# Side-chain requirements of a nanobody directed at a RelE/ParE family toxin

The site examined on this type II toxin-antitoxin RelE/ParE family toxin from Actinomycetes posed a mixed chemical problem. A binder had to accommodate a strand edge flanked by arginines and threonines, together with helices bearing both nonpolar and polar side chains. All structures and binding effects described here were computed, and none was measured.

Target sequence: MSYRPTLTGRALNQFYDLQQDAAAYRALMERLLRLVEEPWDAWPVQPPAGEPKFREAHFGEHGNGLISFYVDDATETVRIFNLVWIA

Starting nanobody: EVQLVESGGGVVQPGGSLRLSCAASGFPLSTSWNSWYRQAAGIERELIASIFRSGKTQYVDSVKGRFTISRDNSENTMYLQMNSLRAEDTGLYYCAKIDIVPSPSPDDLLLQFYWGQGTLVTVSS

Folding the sequences together gives this model.
């Protein structure tokens, strides 16, 4: 239940950029609050075999936001490495 | 220790006004990103207003023009002035802060959420 979200790589700057758009930031926060409670309730990225821990979740009313992340069970974190919003 | 304590909720008629307060301790509000959220029964918590370190404010469309977020750095208190209240504004109102802090993983930064306990606003005739 208690996974903690982290930002890695370019996702930090993407997070700051999303804050400039109130609709995008609201949608991101709503999805993120659900994601940390249910990190596996997201679509697996289709990696080469054996990497189901890479996930993506859409956000926003029209699916125009994307969170790409890795579920790290050892640290109980959702390690976010990409945030996209297409206005 | 970081604490956020909301107050000012109550029962009000449609068209009325309330001012919510969020008393912060353990950090200066002037150096933080702070927000108000609300939660109606059976619905997930929604972000409604933010105030940034610069003093810039943002609002969701449903409250724009009716609600005003502000802070008083000398009292270390954030406010939400709510005017022209409607029945759909009924809910539990939370103040929140988000920090970006060192994480247990050396390559990551943690999004650390802090929440107050919430203050109830009921708009009914």
């Amino acid at each position: 239940m208690s996974y903690r979200p982290t930002l890695t790589g370019r996702a930090l700057n993407q997070f700051y950029d999303l804050q400039q758009d109130a609709a995008a930031y609201r949608a991101l926060m709503e999805r993120l609050l659900r994601l940390v409670e249910e990190p596996w309730d997201a679509w697996p990225v289709q990696p080469p075999a054996g990497e189901p821990k890479f996930r993506e979740a859409h956000f926003g009313e029209h699916g125009n936001g994307l969170i790409s992340f890795y579920v790290d069970d050892a640290t109980e974190t959702v390690r976010i490495f990409n945030l996209v919003w297409i206005a | 220790e970081v604490q956020l304590v909301e107050s000012g909720g109550g029962v009000v008629q449609p068209g009325g006004s309330l001012r919510l307060s969020c008393a912060a301790s353990g950090f200066p509000l002037s150096t933080s990103w702070n927000s108000w959220y609300r939660q109606a029964a059976g619905i997930e918590r929604e972000l409604i207003a933010s105030i940034f370190r610069s003093g810039k404010t943002q609002y969701v469309d449903s409250v724009k023009g009716r609600f005003t977020i502000s802070r008083d750095n000398s009292e270390n208190t954030m406010y939400l002035q709510m005017n022209s209240l409607r029945a759909e504004d009924t809910g539990l109102y939370y103040c929140a802060k988000i920090d970006i802090v060192p994480s247990p993983s050396p390559d990551d930064l943690l999004l650390q959420f802090y929440w107050g306990q919430g203050t109830l606003v009921t708009v009914s005739s």

Residues were numbered sequentially along each chain, not by an antibody convention. Each step modified the best design so far, termed the reference.

## 1. L110T + F113D

In the binder's CDR3, Leu110 lay against target Arg4 and Thr6, and Phe113 against target Pro5, Met29 and Leu33. Swapping in L110T + F113D was predicted to leave a far weaker binder. No reliable complex emerged. Placing a carboxylate among nonpolar residues was probably costly, although neither substitution was isolated.

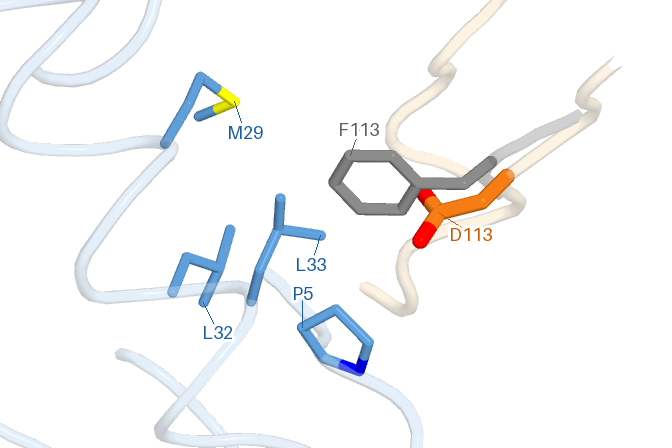
F113D overlaid on the earlier pose near target Pro5, Met29 and Leu33, with the old side chain gray, the new orange and target residues blue. Each close-up shows one of several predicted models, with close polar atoms joined by dashes; a bond that most other predictions lack is treated as absent in the text.

## 2. L109I + L111F

Binder Leu109 and Leu111 formed backbone hydrogen bonds with target Leu7 and Pro5, respectively, and touched Leu12 and Phe15 of the target helix. With L109I + L111F, predicted association was strongly disfavored relative to the reference. The binder could not be placed confidently; β-branching or added bulk may have disturbed the strand pairing.

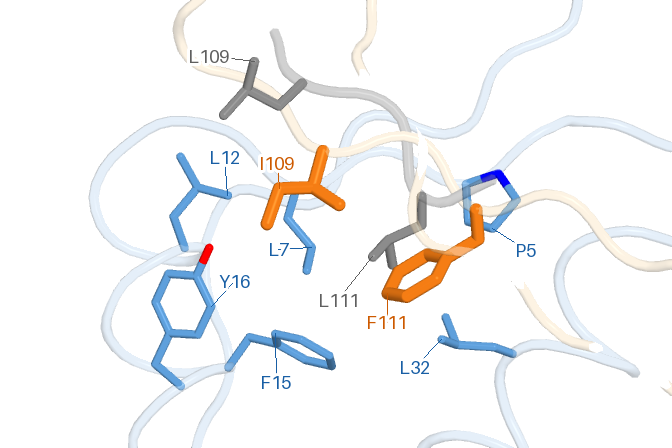
L109I + L111F with target Pro5, Leu7, Leu12 and Phe15.

## 3. I100R + S103R

In CDR3, Ile100 contacted target Leu12, Phe15 and Tyr16, while Ser103 grazed target Thr6. With I100R + S103R in place, the nanobody was expected to bind far worse. Its placement became uncertain, perhaps because Arg100 brought charge to a hydrophobic patch.

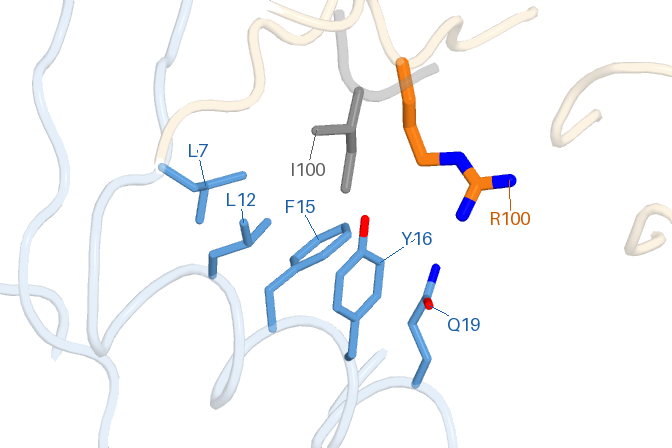
I100R with target Leu12, Phe15 and Tyr16.

## 4. L109Y + L110A

Binder Leu109 paired with target Leu7 and touched Leu12, while binder Leu110 covered target Arg4 and Thr6. Applied to the reference, L109Y + L110A favored predicted binding and was carried forward.

Tyr109 kept both interactions, and Ala110 retained Arg4. Binder Asp108 gained packing against target Arg79 but lost its hydrogen bond to Thr6, and binder Ile100 lost target Phe15 and Tyr16. The ring may have covered the helix more broadly, but the contacts did not clearly explain the gain.

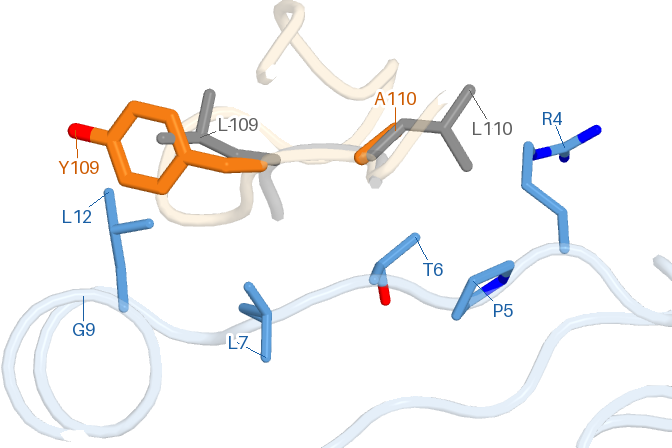
L109Y + L110A with target Arg4, Thr6, Leu7 and Leu12.

## 5. F52A

Phe52 of CDR2 rested on target Gln19. Introducing F52A left a weaker predicted binder. Alanine made no persistent contact. Binder Trp33 and Phe113 lost target Phe15 and Met29, respectively, although binder Ile100 regained Phe15. The ring possibly helped seat the surrounding interface.

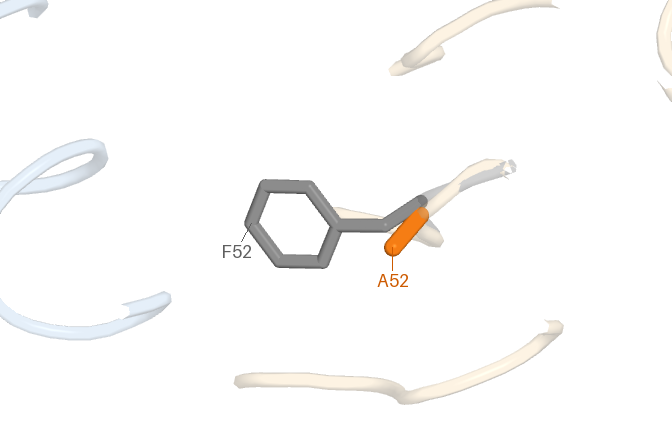
F52A, with the old binder overlaid on the new pose.

## 6. F113Y

Binder Phe113 sat against target Met29, Leu32 and Leu33. For the F113Y variant, computed association was strongly disfavored, and no dependable bound structure resulted. Since only a hydroxyl was added, this nonpolar patch probably lacked either room or a hydrogen-bonding partner for it.

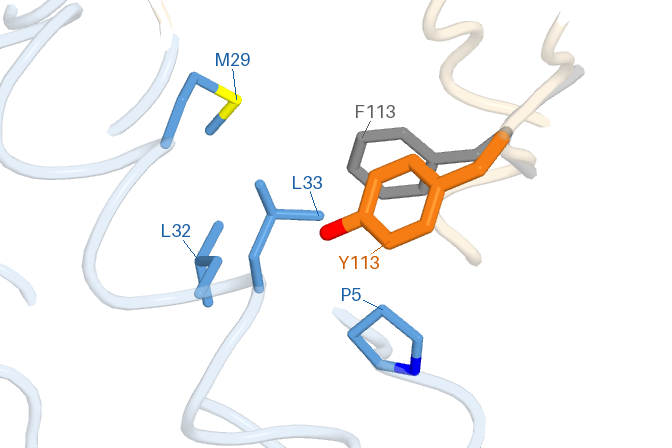
F113Y with target Met29, Leu32 and Leu33.

## 7. I98F + I100T

The CDR3 residues Ile98 and Ile100 touched target Met29 and Leu12, respectively. With I98F + I100T, much poorer binding was expected. The modelled complex was unreliable, and either crowding at position 98 or reduced hydrophobicity at 100 could have contributed.

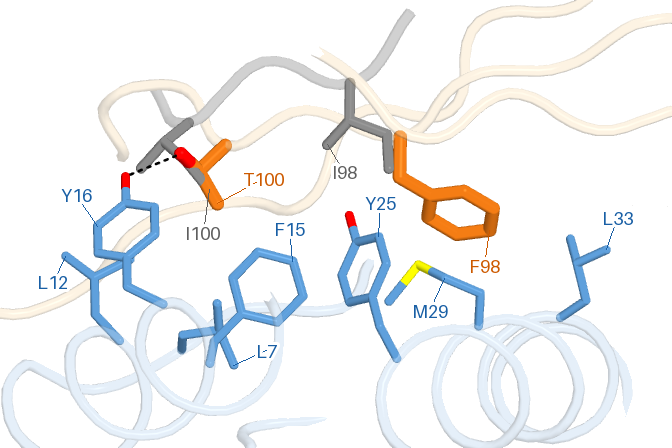
I98F + I100T with target Leu12, Phe15 and Met29.

## 8. S50A + I98D

Ser50 of CDR2 only brushed target Tyr25, whereas binder Ile98 packed against target Met29. S50A + I98D strongly disfavored predicted binding and left no well-defined arrangement. The cost of desolvating aspartate beside methionine seemed the likelier cause, though the substitutions were not separated.

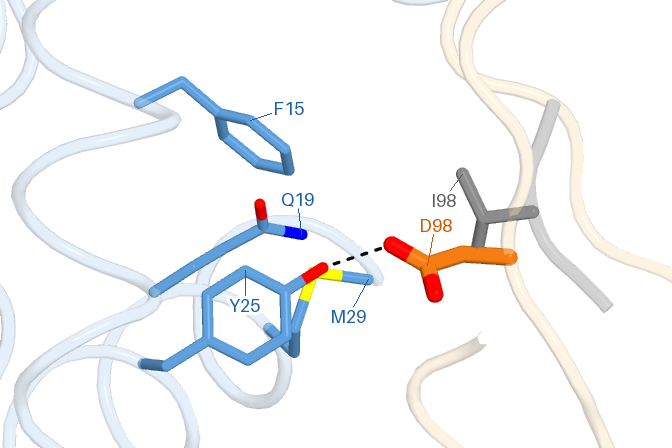
I98D with target Phe15, Tyr25 and Met29.

## 9. Q58E + L111F

Gln58 of CDR2 hydrogen-bonded to the backbone of target Gln19 and touched Ala22; binder Leu111 contacted target Pro5, Leu7 and Phe15. Swapping in Q58E + L111F gave a far weaker predicted binder with no trustworthy pose. The recurrence of L111F from step 2 suggested crowding, but glutamate also lacked glutamine's hydrogen-bond donor.

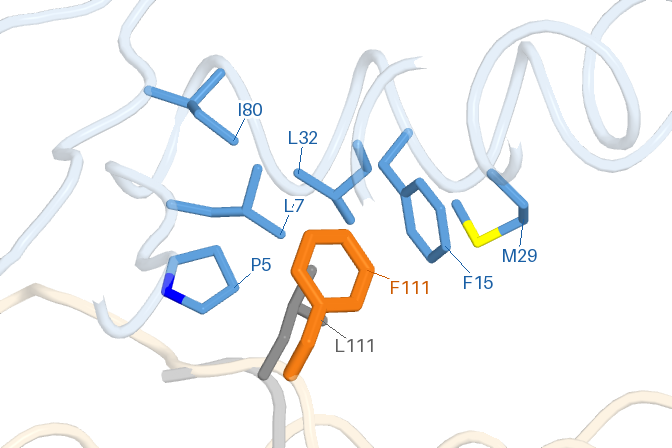
L111F with target Pro5, Leu7 and Phe15.

## 10. Q58G

Q58G removed the binder side chain that reached target Gln19 and Ala22. Predicted association was disfavored relative to the reference. Glycine lost the hydrogen bond and scarcely reached Ala22. New hydrogen bonds from binder Trp33 and Lys56 to target Gln19 and the Gln20 backbone, respectively, apparently did not compensate.

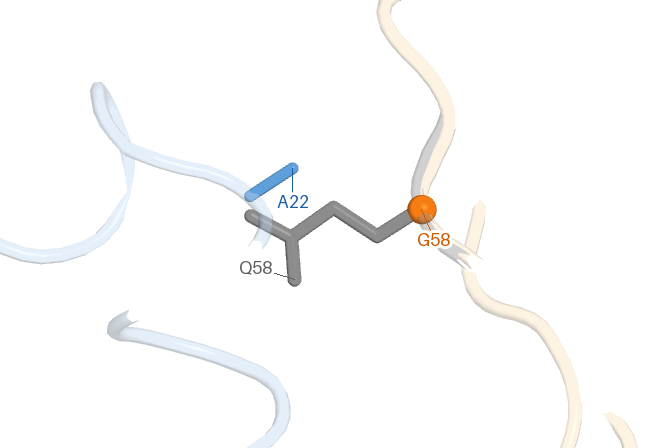
Q58G near target Ala22, with the old binder overlaid on the new pose.

## 11. I98L

Binder Ile98 leaned on target Met29. With I98L in place, the nanobody was expected to bind better, and it became the reference.

Leu98 contacted target Phe15 instead, and binder Ile100 recovered target Phe15 and Tyr16. Moving the branch point outward preserved size and hydrophobicity, so the benefit probably came from a better fit of shapes.

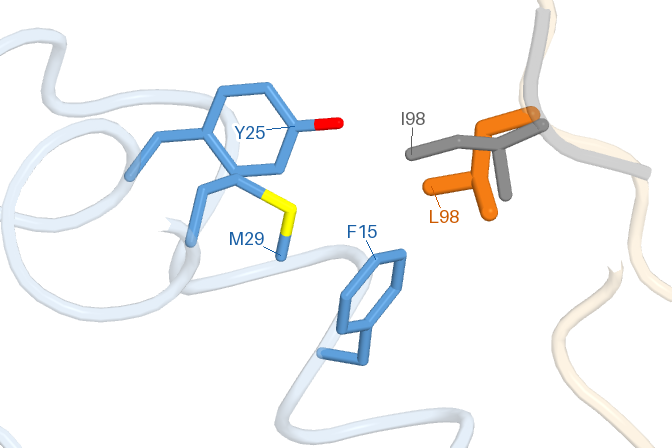
I98L with target Phe15, Tyr25 and Met29.

## 12. D108P

Asp108 of CDR3 formed a salt bridge with target Arg79. Applied to the reference, D108P strongly disfavored modelled binding.

Proline lay against target Thr8. Binder Asp107 gained contacts with target Thr6 and Arg79, while binder Phe113 and Trp115 lost target Met29 and Leu33, respectively. Both the missing charge pair and the constrained backbone may have mattered.

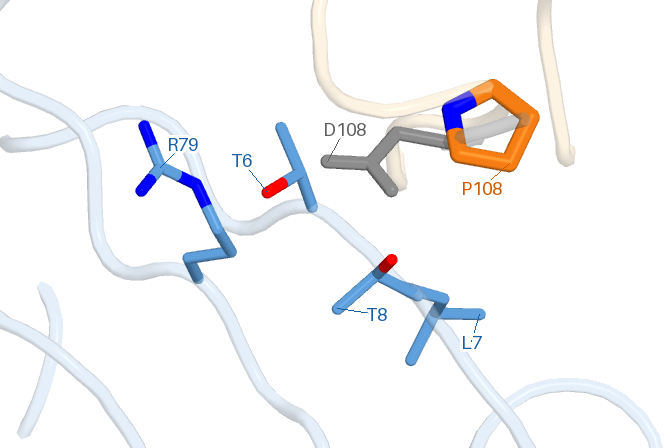
D108P with target Thr6, Thr8 and Arg79.

## 13. L98W + Y109W

Binder Leu98 touched target Phe15, and binder Tyr109 engaged target Leu7 and Leu12. Introducing L98W + Y109W was predicted to weaken binding greatly. No convincing complex formed, suggesting that at least one indole was too large for its position.

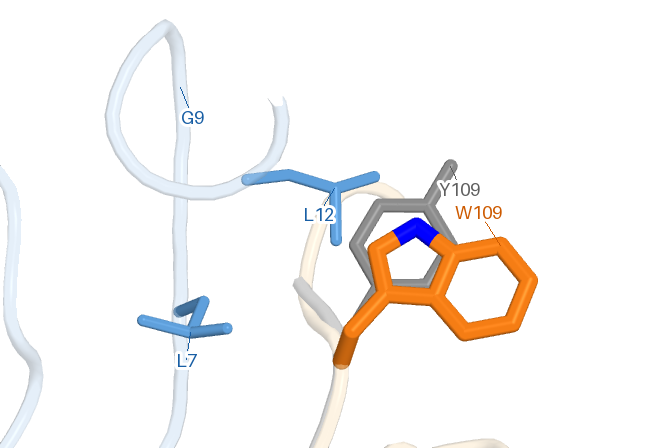
Y109W with target Leu7, Gly9 and Leu12.

## 14. Q58S

Binder Gln58 still reached the target's Gln19 backbone and Ala22. For the Q58S variant, computed association was less favorable. Serine merely grazed Ala22, although binder Leu98 gained target Met29. As with glycine, the residue was probably too short to preserve the hydrogen bond.

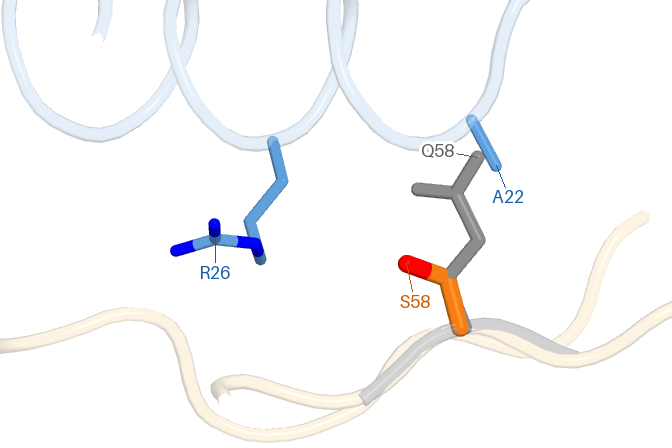
Q58S near target Ala22 and Arg26, with the old binder overlaid on the new pose.

## 15. S103G + L111N

Binder Ser103 lightly touched target Thr6, while binder Leu111 paired with target Pro5 and packed against Leu7. With S103G + L111N, the nanobody was expected to bind far worse.

It adopted a different pose, in which Asn111 hydrogen-bonded to target Asn82 and Gly103 had no stable contact. Loss of a hydrophobic anchor, perhaps with added loop flexibility, could have explained the shift.

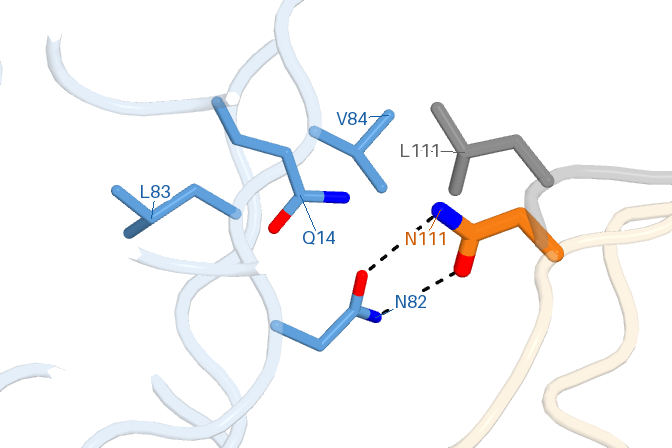
L111N near target Gln14, Asn82, Leu83 and Val84, with the old binder overlaid on the new pose.

## 16. D108G + F113D

Binder Asp108 paired with the charge of target Arg79, and binder Phe113 covered target Met29, Leu32 and Leu33. D108G + F113D heavily disfavored predicted binding and left the binding mode unresolved. Removing a salt bridge and charging a nonpolar contact were both plausible causes.

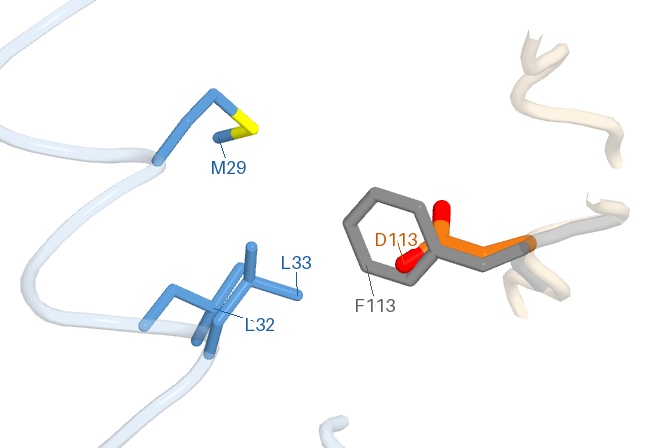
F113D overlaid on the earlier pose near target Met29, Leu32 and Leu33.

## 17. S103L + A110L

Binder Ser103 skimmed target Thr6, and binder Ala110 rested on target Arg4. Swapping in S103L + A110L, which restored the starting residue at 110, gave a stronger predicted binder and a new reference.

Both leucines made only light contact around Arg4 and Thr6. Binder Asp107 gained packing against target Thr8 and hydrogen bonds with Gly9 and Arg79, whereas binder Ile100 lost target Phe15 and Tyr16. The benefit may therefore have come indirectly, through reseating of the loop.

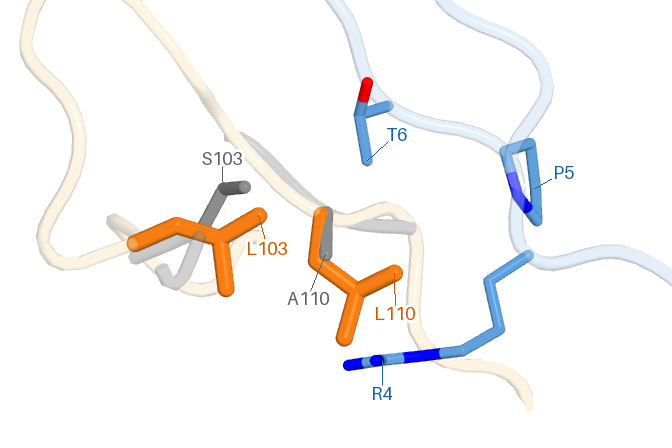
S103L + A110L with target Arg4, Pro5 and Thr6.

## 18. F52Q + L111H

Binder Phe52 now only grazed target Gln19, while binder Leu111 lay among target Pro5, Leu7 and Phe15. With F52Q + L111H, predicted association was strongly disfavored, and no credible pose remained. A polar ring probably suited the nonpolar surroundings of position 111 poorly, although F52Q could also have contributed.

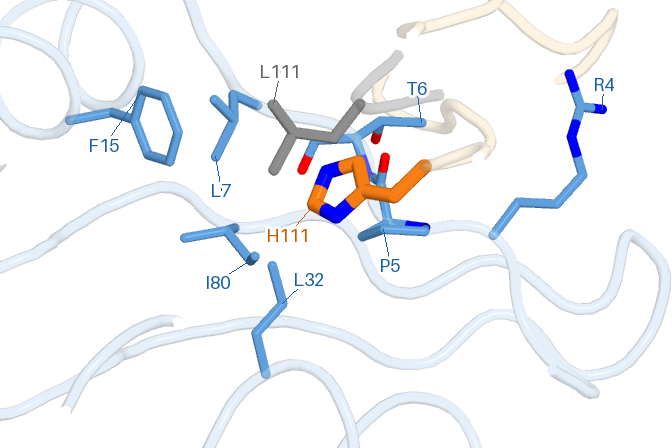
L111H overlaid on the earlier pose near target Pro5, Leu7 and Phe15.

## What the predictions favored

The best design came from step 17. It differed from the start by I98L + S103L + L109Y and was predicted to bind far better.

Final nanobody: EVQLVESGGGVVQPGGSLRLSCAASGFPLSTSWNSWYRQAAGIERELIASIFRSGKTQYVDSVKGRFTISRDNSENTMYLQMNSLRAEDTGLYYCAKLDIVPLPSPDDYLLQFYWGQGTLVTVSS

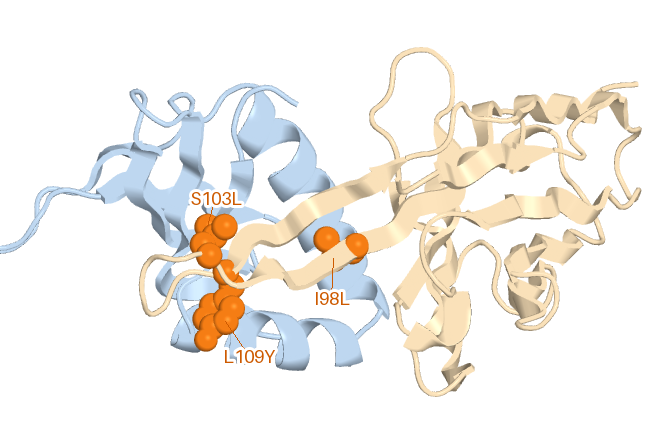
The final complex, with the target pale blue, the binder pale orange and side chains differing from the start as orange spheres.

The predictions favored a CDR3 that paired with the target strand through the backbones of positions 109 and 111 while presenting nonpolar side chains to the helices. Binder Leu98 and Leu111 met target Phe15, binder Ile100 and Tyr109 met target Leu12, and binder Phe113 met target Met29 and Leu32. Around this core, the preferred binder residues were Asp108 opposite target Arg79, Gln58 reaching the target's Gln19 backbone, phenylalanine at 52 and, as a pair, leucines at 103 and 110.

Single substitutions argued against a hydroxyl on Phe113, proline at 108 and truncation at 52 or 58. Less directly, paired substitutions argued against charged or polar residues at 98, 100, 111 and 113, and against aromatic bulk at 98 or 111, where leucine gave the best predicted binding of the residues tried.